Designing a minibinder against tail completion protein gp17

The target is tail completion protein gp17 from Pigmentiphaga litoralis, possibly just one domain of it.

Target sequence: MTIEKDILTTLTAGLGAFVGDRVFVDGAPAGTQTPYVVFTQVGGATFGFLESKAPDKKNGRFQVNAWADTRLAVAPIGRLIEDVLVESPALRATVLTGVSSANNDGVDLHGTQQDFSIWFAS

Starting binder: NPPLPTPEELVRMLYAAYEKSQQNGIKISEKRLRETFSEMMYEWYKMLRKELGLDGEEIGEEELEAYEKLEEEHFKKLMKLVRKYQKRQQ

A model of the two together, with the target as the first chain:
């Protein structure tokens, strides 16, 4: 099971009351109904001190965005992403940034953004 | 055109997310629920003031106190649901 599937499953489990199954890797399809969540690996991170000559785990930096039509709709999603990822037994995510607002001046959507460090088997 | 949700609906929305997360082994803390609910209520309050044409007016001390009471009363309703869920899980 890939790290992307694990993240997607976890976010759906925690946020499904708001987004249903609308959690996407790298980008949402055009015309996707709001609200939805997108995550992307934005850093190729290797790697701590020297676990071994052939380490069995990798670290990735993942940027997680939530998008909705209003700030009211996006706020709970953006706030809860942190607990969902950090408190998931499957992911053991570490917060790298605080949650921030993301607005797209060319699109009528309100967004949040937060980055996480996640260890996974390769 | 969609009507603004009521504070009671905001309570139910956040509780639903809490319940689903707990069912999947994801613990959402009371501190997170407080912070999230406070932000939801504040965004709701801004939308309400805009609907009433009050978004360009300063918030008086009496109005702010009334808002804070409203927010606290509904957070208590949320936590009543949360504690009831926790009892059922024992």
């Amino acid at each position: 099971m890939t790290i992307e599937k694990d993240i997607l499953t976890t976010l759906t489990a925690g946020l499904g009351a708001f987004v249903g199954d609308r959690v996407f890797v790298d980008g949402a399809p055009a015309g996707t109904q709001t609200p939805y969540v997108v995550f992307t690996q934005v850093g190729g991170a290797t790697f701590g001190f020297l676990e071994s000559k052939a380490p069995d785990k990798k670290n990735g930096r993942f940027q997680v965005n939530a998008w909705a039509d209003t700030r009211l709709a996006v706020a709970p999603i953006g706030r809860l992403i942190e607990d969902v990822l950090v408190e998931s037994p499957a992911l053991r995510a570490t917060v790298l940034t605080g949650v921030s607002s993301a607005n797209n001046d060319g699109v009528d959507l309100h967004g949040t953004q937060q980055d996480f460090s996640i260890w996974f088997a390769s | 055109n969609p009507p603004l949700p009521t504070p009671e609906e905001l309570v139910r929305m956040l509780y639903a997310a809490y319940e689903k997360s707990q069912q999947n082994g994801i613990k959402i803390s009371e501190k997170r629920l407080r912070e999230t609910f406070s932000e939801m209520m504040y965004e709701w309050y801004k939308m309400l003031r805009k609907e009433l044409g009050l978004d360009g007016e300063e918030i008086g001390e009496e109005e702010l106190e009334a808002y804070e009471k409203l927010e606290e009363e509904h957070f208590k309703k949320l936590m009543k649901l949360v504690r009831k869920y926790q009892k059922r899980q024992q």

All structures and binding outcomes here are computed predictions, and none comes from a laboratory measurement.

1. Q: What does E8D/K20S, in the binder's first helix, do to the starting design?

A: It is expected to help greatly and becomes the working design. Lys20 lay against the target's Gly16, whereas Ser20 hydrogen-bonds to the backbone of target Ala13. Binder Ala17 gains target Leu80 and binder Ile26 gains Glu87 and Ser88, although binder Ser21 and Ser29 lose hydrogen bonds and Ile28 leaves Leu80. Position 8 makes no steady contact either way, so the short, polar serine is the likelier cause, though it is not tested alone.

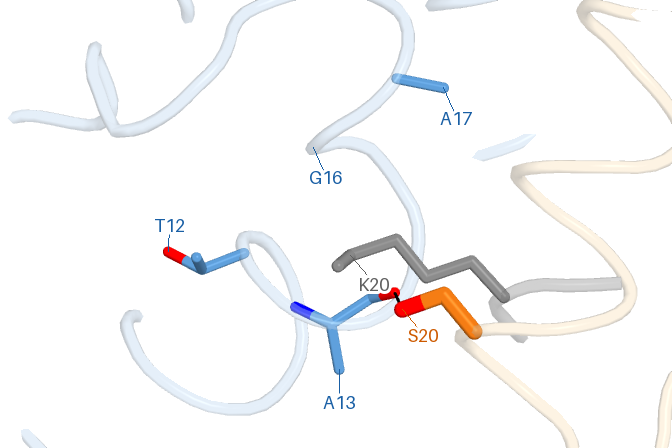
K20S near target Ala13 and Gly16, with the old side chain gray, the new one orange and target residues blue. Here and below, any dashes link polar atoms that lie close in one sampled model; the discussion ignores those that don't recur across predictions.

2. Q: How does M13Y/R32H, spanning the first and second helices, compare with the working design?

A: It is a far poorer predicted binder. Met13 packed against the target's Phe18, and Arg32 formed salt bridges with the target's acidic Glu82, Asp83 and Glu87. The model cannot place the candidate reliably. Histidine, shorter and mostly neutral, probably suits that acidic patch badly, but tyrosine may contribute too.

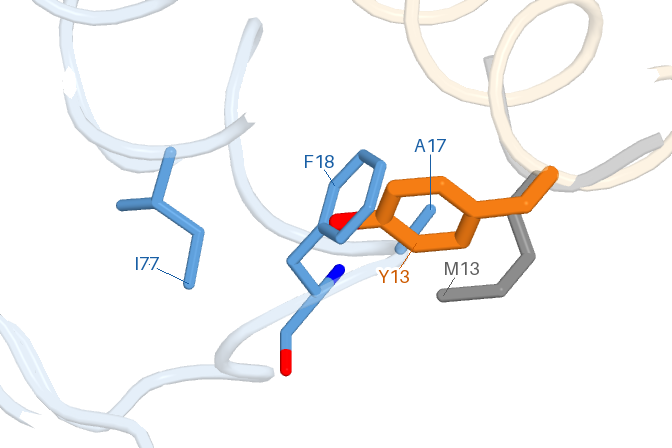
M13Y near target Ala17 and Phe18, overlaid on the earlier design's pose.

3. Q: What follows from A16E/R32Q, in the same helices?

A: The pair is expected to hurt severely and leaves the binding mode uncertain. Binder Ala16 only grazed the target's Ala17. Glutamine at 32 can hydrogen-bond but cannot form salt bridges, and the added glutamate may worsen the match with an acidic surface.

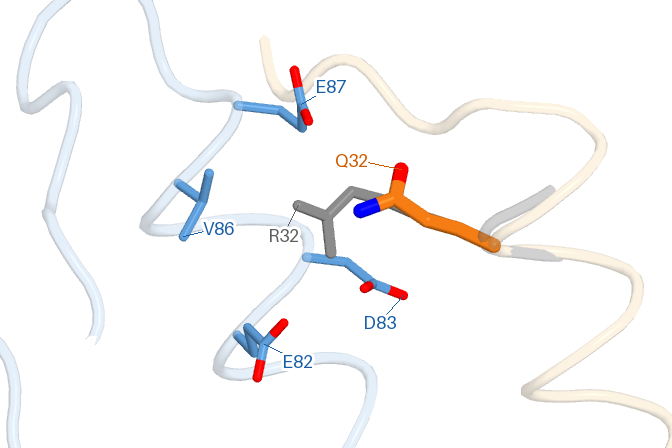
R32Q near target Glu82, Asp83 and Glu87, overlaid on the earlier design's pose.

4. Q: How does T36W/M47S, in the second helix, fare?

A: It underperforms badly in silico, with no dependable placement. Thr36 sat against the target's Pro76 and Arg79, and Met47 against Thr70 and Leu72. Tryptophan may be a poor fit where a small polar residue sat, though the serine's share is unknown.

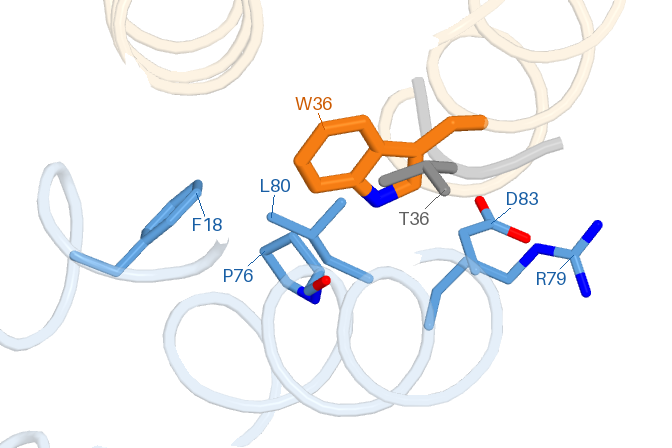
T36W among target Phe18, Pro76, Arg79 and Leu80.

5. Q: What about I26T/R32I, with position 26 in the loop between the first two helices?

A: This candidate is predicted to bind much more weakly, and its position is unresolved. Ile26 covered the target's Val84, Glu87 and Ser88. Threonine offers less nonpolar surface there, while isoleucine at 32 gives the acidic residues no charge to pair with. Either could matter.

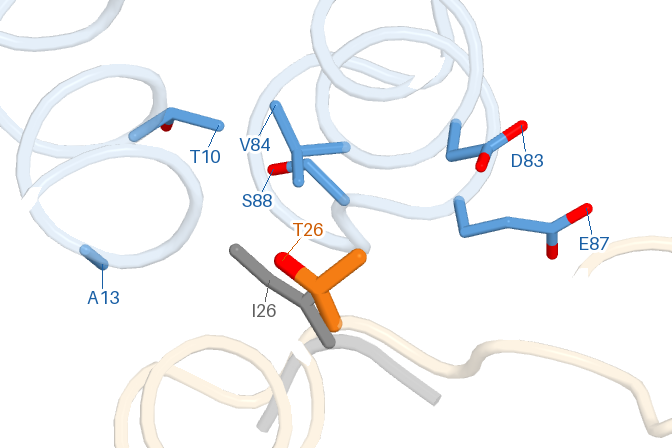
I26T near target Val84, Glu87 and Ser88, overlaid on the earlier design's pose.

6. Q: What is the effect of I28V/R32K, in that loop and the second helix?

A: It is a poorer predicted binder. Lys32 keeps the salt bridges to target Glu82 and Asp83 and hydrogen-bonds to Arg79's backbone, but misses Glu87. Val28 only brushes target Asp83, where Ile28 packed. Binder Leu10 gains target Leu72, while binder Ala17 loses Leu80 and Met40 loses Phe18. The retained positive charge plausibly limits the damage.

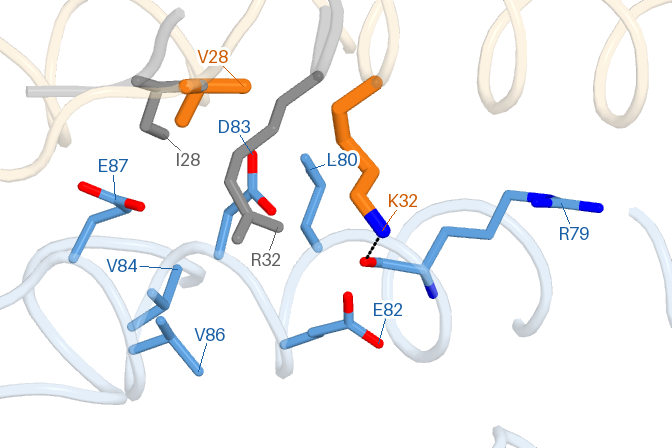
I28V/R32K near target Arg79, Glu82, Asp83 and Glu87.

7. Q: What happens with N24M/G25I, where the first helix ends?

A: It is expected to hurt a great deal. Asn24 rested on the target's Ala13 and Gly25 skimmed Pro89, but neither replacement holds a steady contact. Binder Leu14 and Ala17 also leave target Leu80, and Arg32 loses Glu87. The turn may need glycine's backbone freedom.

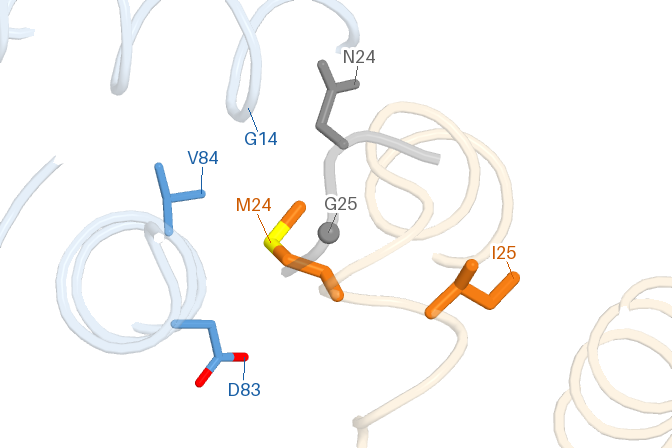
N24M/G25I near target Gly14, Asp83 and Val84, with the old binder overlaid on the new pose.

8. Q: How does S20A/R32H compare?

A: It underperforms heavily in silico. Lacking a hydroxyl, Ala20 loses the hydrogen bond to target Ala13. His32 packs against and hydrogen-bonds to target Asp83, but the salt bridges disappear. Binder Ala17 and Met40 also slip from target Leu80 and Phe18. Two polar anchors weaken together, so their shares cannot be separated.

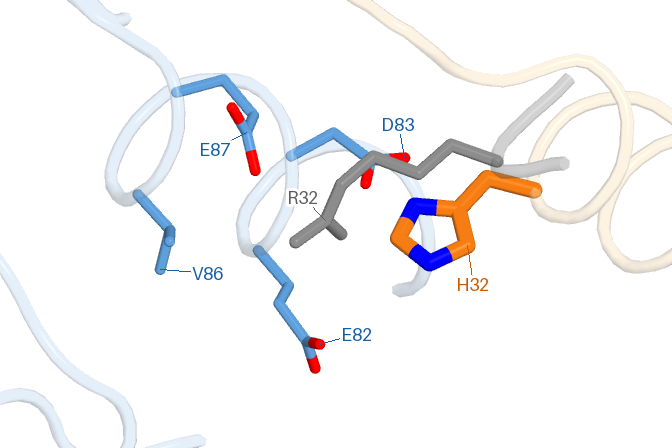
R32H beside target Glu82, Asp83 and Glu87.

9. Q: What does I26V/T36I do?

A: Predicted binding is much weaker, with no trustworthy complex. Valine shortens the side chain lying on target Val84. Isoleucine replaces Thr36's hydroxyl with nonpolar bulk beside target Pro76 and Arg79. Either site may need a close chemical match.

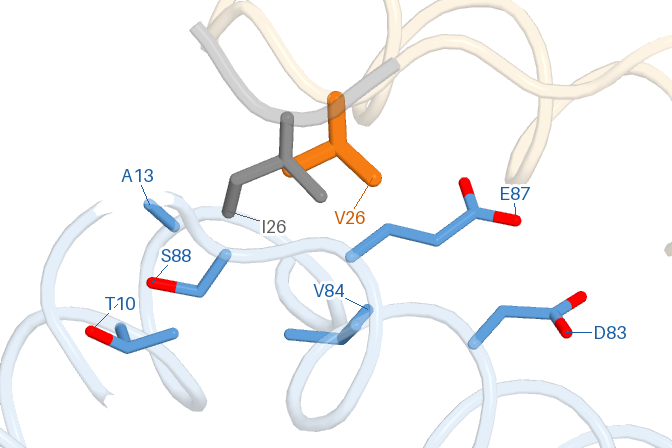
I26V near target Val84, Glu87 and Ser88.

10. Q: And S21T/I26V?

A: This is a far poorer predicted binder, and the model settles on no clear placement. Ser21 only lightly touched target Ala13, Gly14 and Val84, yet an added methyl could crowd them. Valine's reappearance suggests that position 26 needs isoleucine's reach, without proving it.

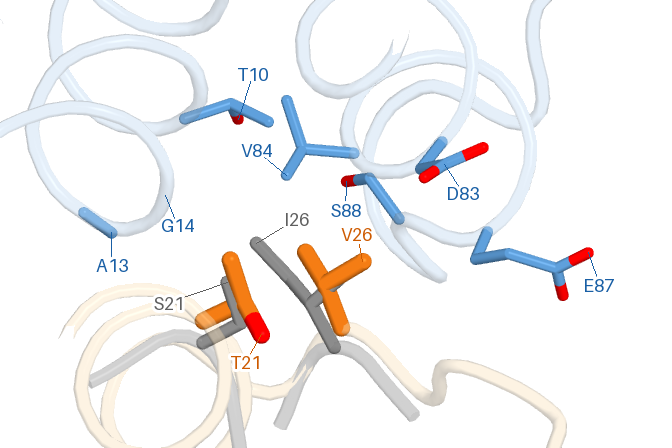
S21T/I26V near target Ala13, Gly14 and Val84, overlaid on the earlier design's pose.

11. Q: What comes of S20W/R32L?

A: It is expected to hurt badly, and the arrangement becomes uncertain. Tryptophan replaces the small hydroxyl that reached target Ala13's backbone, and leucine cannot form Arg32's salt bridges. Both sites seem to favor polar partners.

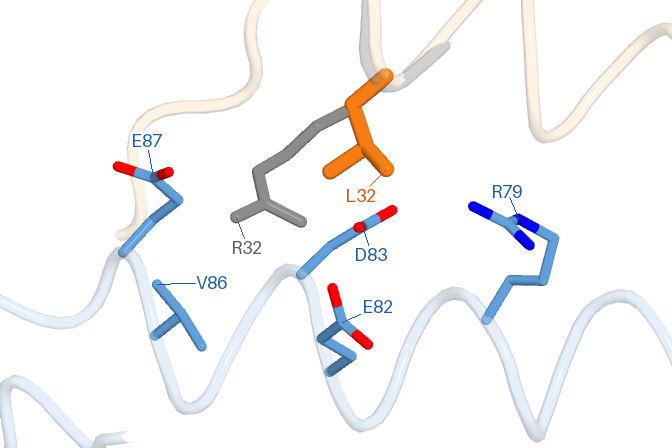
R32L near target Glu82, Asp83 and Glu87, overlaid on the earlier design's pose.

12. Q: How does L14A/E39I, in the first and second helices, perform?

A: It underperforms by a wide margin in silico. Ala14 scarcely reaches target Leu80, where Leu14 packed. Ile39 still touches target Arg79 but lacks Glu39's salt bridge to it and its contact with Ala75. Binder Ile28 and Arg32 gain packing on Glu87 and Val86, while Thr36 loses Pro76 and Met47 loses Thr70. The gains apparently cannot offset the lost packing and charge pairing.

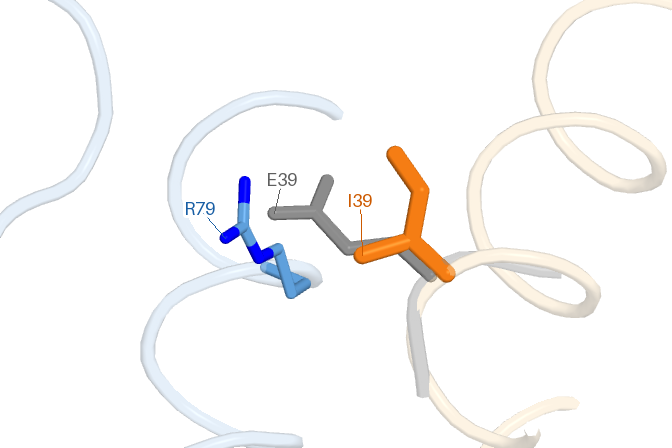
E39I beside target Arg79, with the old binder overlaid on the new pose.

13. Q: What about R32W/E39Q, both in the second helix?

A: The candidate is predicted to bind far more weakly, in no well-defined orientation. It neutralizes both the binder's partner for target Glu82 and Asp83 and its partner for Arg79, probably erasing the charge match along this helix.

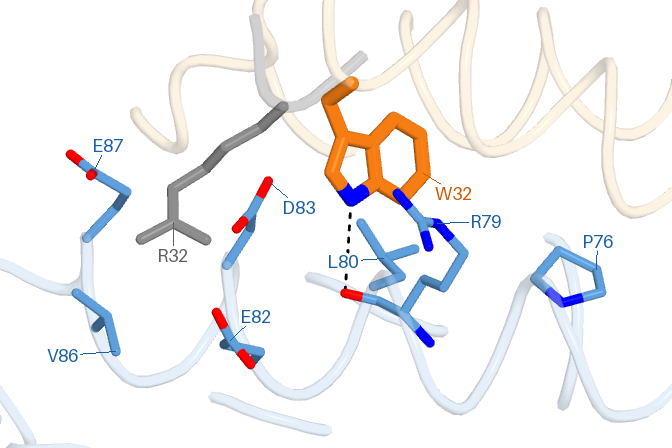
R32W among target Arg79, Glu82, Asp83 and Glu87.

14. Q: What results from T36V/L81K, in the second and third helices?

A: It is a much poorer predicted binder and cannot be docked with confidence. Valine has threonine's shape, hinting that the hydroxyl matters near target Pro76 and Arg79, although Thr36 showed only packing there. Binder Leu81 had no steady target contact, but lysine could disturb the binder's own fold.

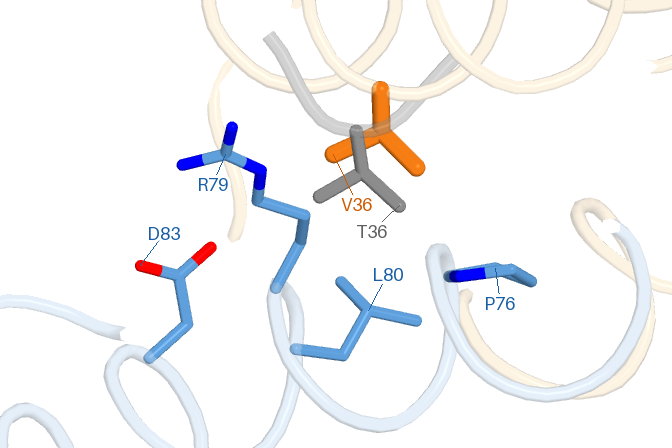
T36V near target Pro76, Arg79 and Leu80.

15. Q: How does L14E/S20E, in the first helix, fare?

A: It is expected to hurt substantially, leaving no credible placement. Glu14 would put charge against the target's nonpolar Leu80, and Glu20 cannot ordinarily donate a hydrogen bond to target Ala13's backbone. Both look mismatched.

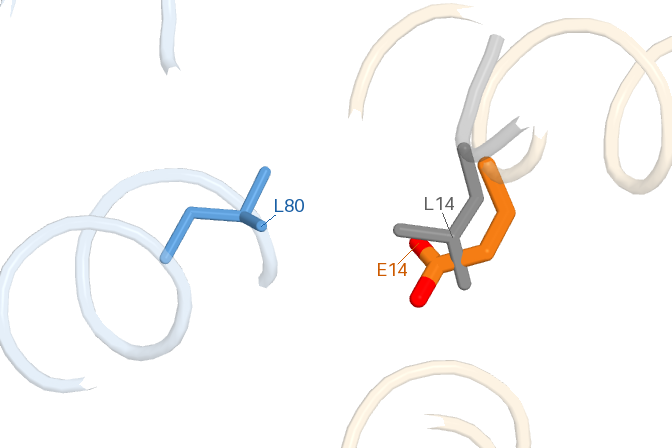
L14E beside target Leu80, overlaid on the earlier design's pose.

16. Q: What does P5K/E43Q, in the N-terminal loop and second helix, change?

A: It underperforms severely in silico, and the complex is unresolved. Pro5 packed on target Leu72, and Glu43 on Arg71 and Leu72. Removing a negative charge and adding a positive one may be unfavorable near Arg71, though Glu43 showed no salt bridge.

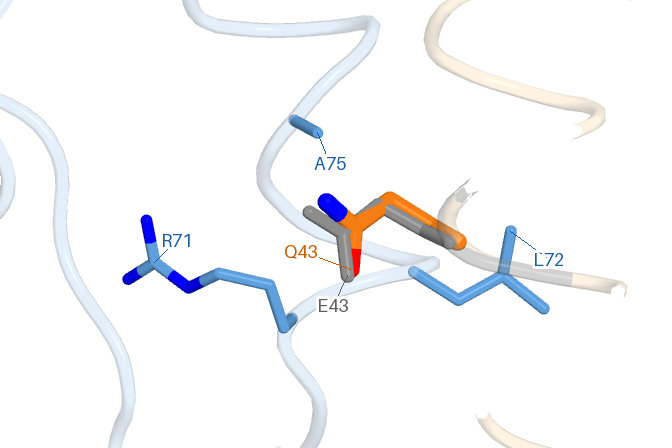
E43Q near target Arg71 and Leu72, overlaid on the earlier design's pose.

17. Q: What follows from I26S/R32N?

A: Much weaker binding is predicted, with the geometry in doubt. Serine gives up most of Ile26's surface against target Val84, and asparagine lacks arginine's length and charge for Glu82 and Asp83. Both losses probably count.

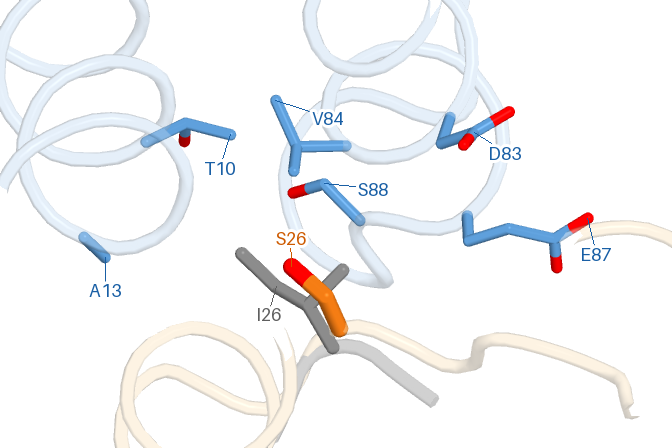
I26S near target Val84, Glu87 and Ser88, overlaid on the earlier design's pose.

18. Q: How does R32N/E43V compare?

A: It is a far poorer predicted binder, again without a reliable placement. Asn32 cannot form the salt bridges, and valine is shorter than the glutamate that lay along target Arg71 and Leu72. Losing Arg32 might be enough, so this says little about position 43.

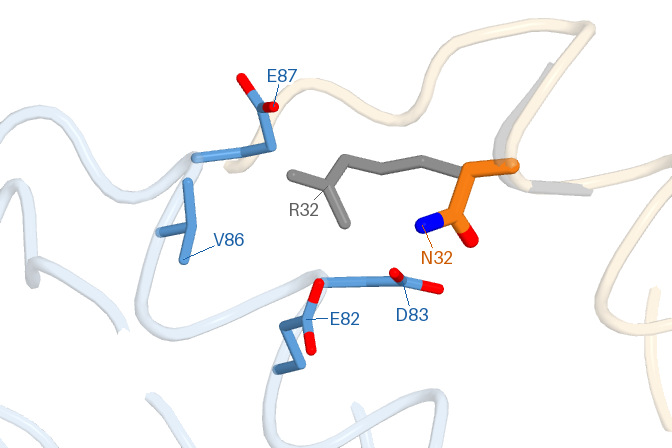
R32N near target Glu82, Asp83 and Glu87, overlaid on the earlier design's pose.

19. Q: What happens with M13Q/M47E, in the first and second helices?

A: It is predicted to bind more tightly and becomes the working design. Gln13 packs on target Phe18 as methionine did, while Glu47 gives up Met47's contacts with Thr70 and Leu72. Binder Arg32 trades its Glu87 salt bridge for a hydrogen bond to target Arg79's backbone, despite nearing that like charge, and binder Ala17 leaves Leu80. These contacts do not clearly explain the gain, and neither substitution can be credited alone.

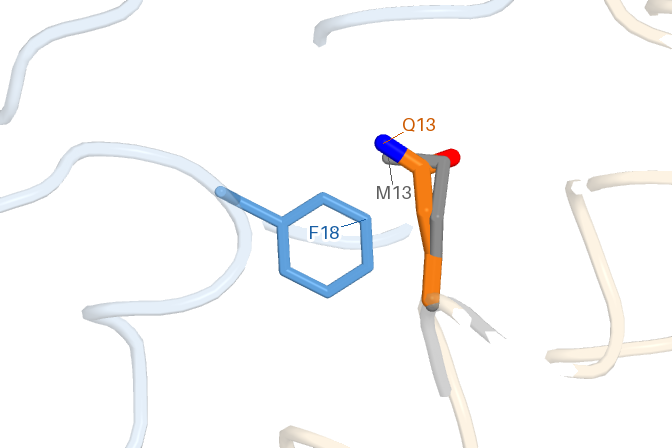
M13Q beside target Phe18.

The best design overall carries E8D/M13Q/K20S/M47E. It has a confidently modelled interface and is a far better predicted binder than the start.

Final binder: NPPLPTPDELVRQLYAAYESSQQNGIKISEKRLRETFSEMMYEWYKELRKELGLDGEEIGEEELEAYEKLEEEHFKKLMKLVRKYQKRQQ

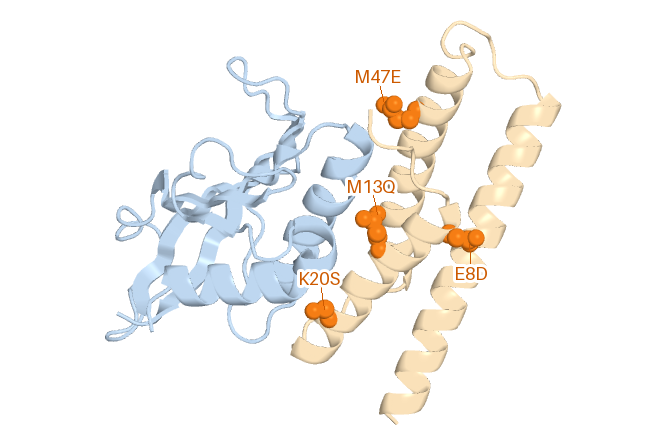
The whole final complex, with the target pale blue, the binder pale orange and side chains that differ from the start as orange spheres.

Because every candidate pairs two substitutions, the preferences at single positions are inferred. The predictions favor complementary charges on the binder's second helix: Arg32 facing target Glu82 and Asp83, and Glu39 facing Arg79. They also favor a small hydrogen-bond donor, Ser20, at the backbone of target Ala13.

Around these, the favored packing puts binder Leu14 on target Leu80, Ile26 on Val84, Glu87 and Ser88, Ile28 on Asp83, and the small, polar Thr36 on Pro76 and Arg79. Binder Gln13, Ala17 and Met40 cover target Phe18, while Pro5, Glu43 and Trp44 cover Leu72. Positions 13 and 47 need not be hydrophobic.

The predictions argue against neutralizing positions 32 or 39, shrinking Leu14 or Ile26, replacing Ser20 or Thr36, and putting large nonpolar side chains in place of Asn24 and Gly25.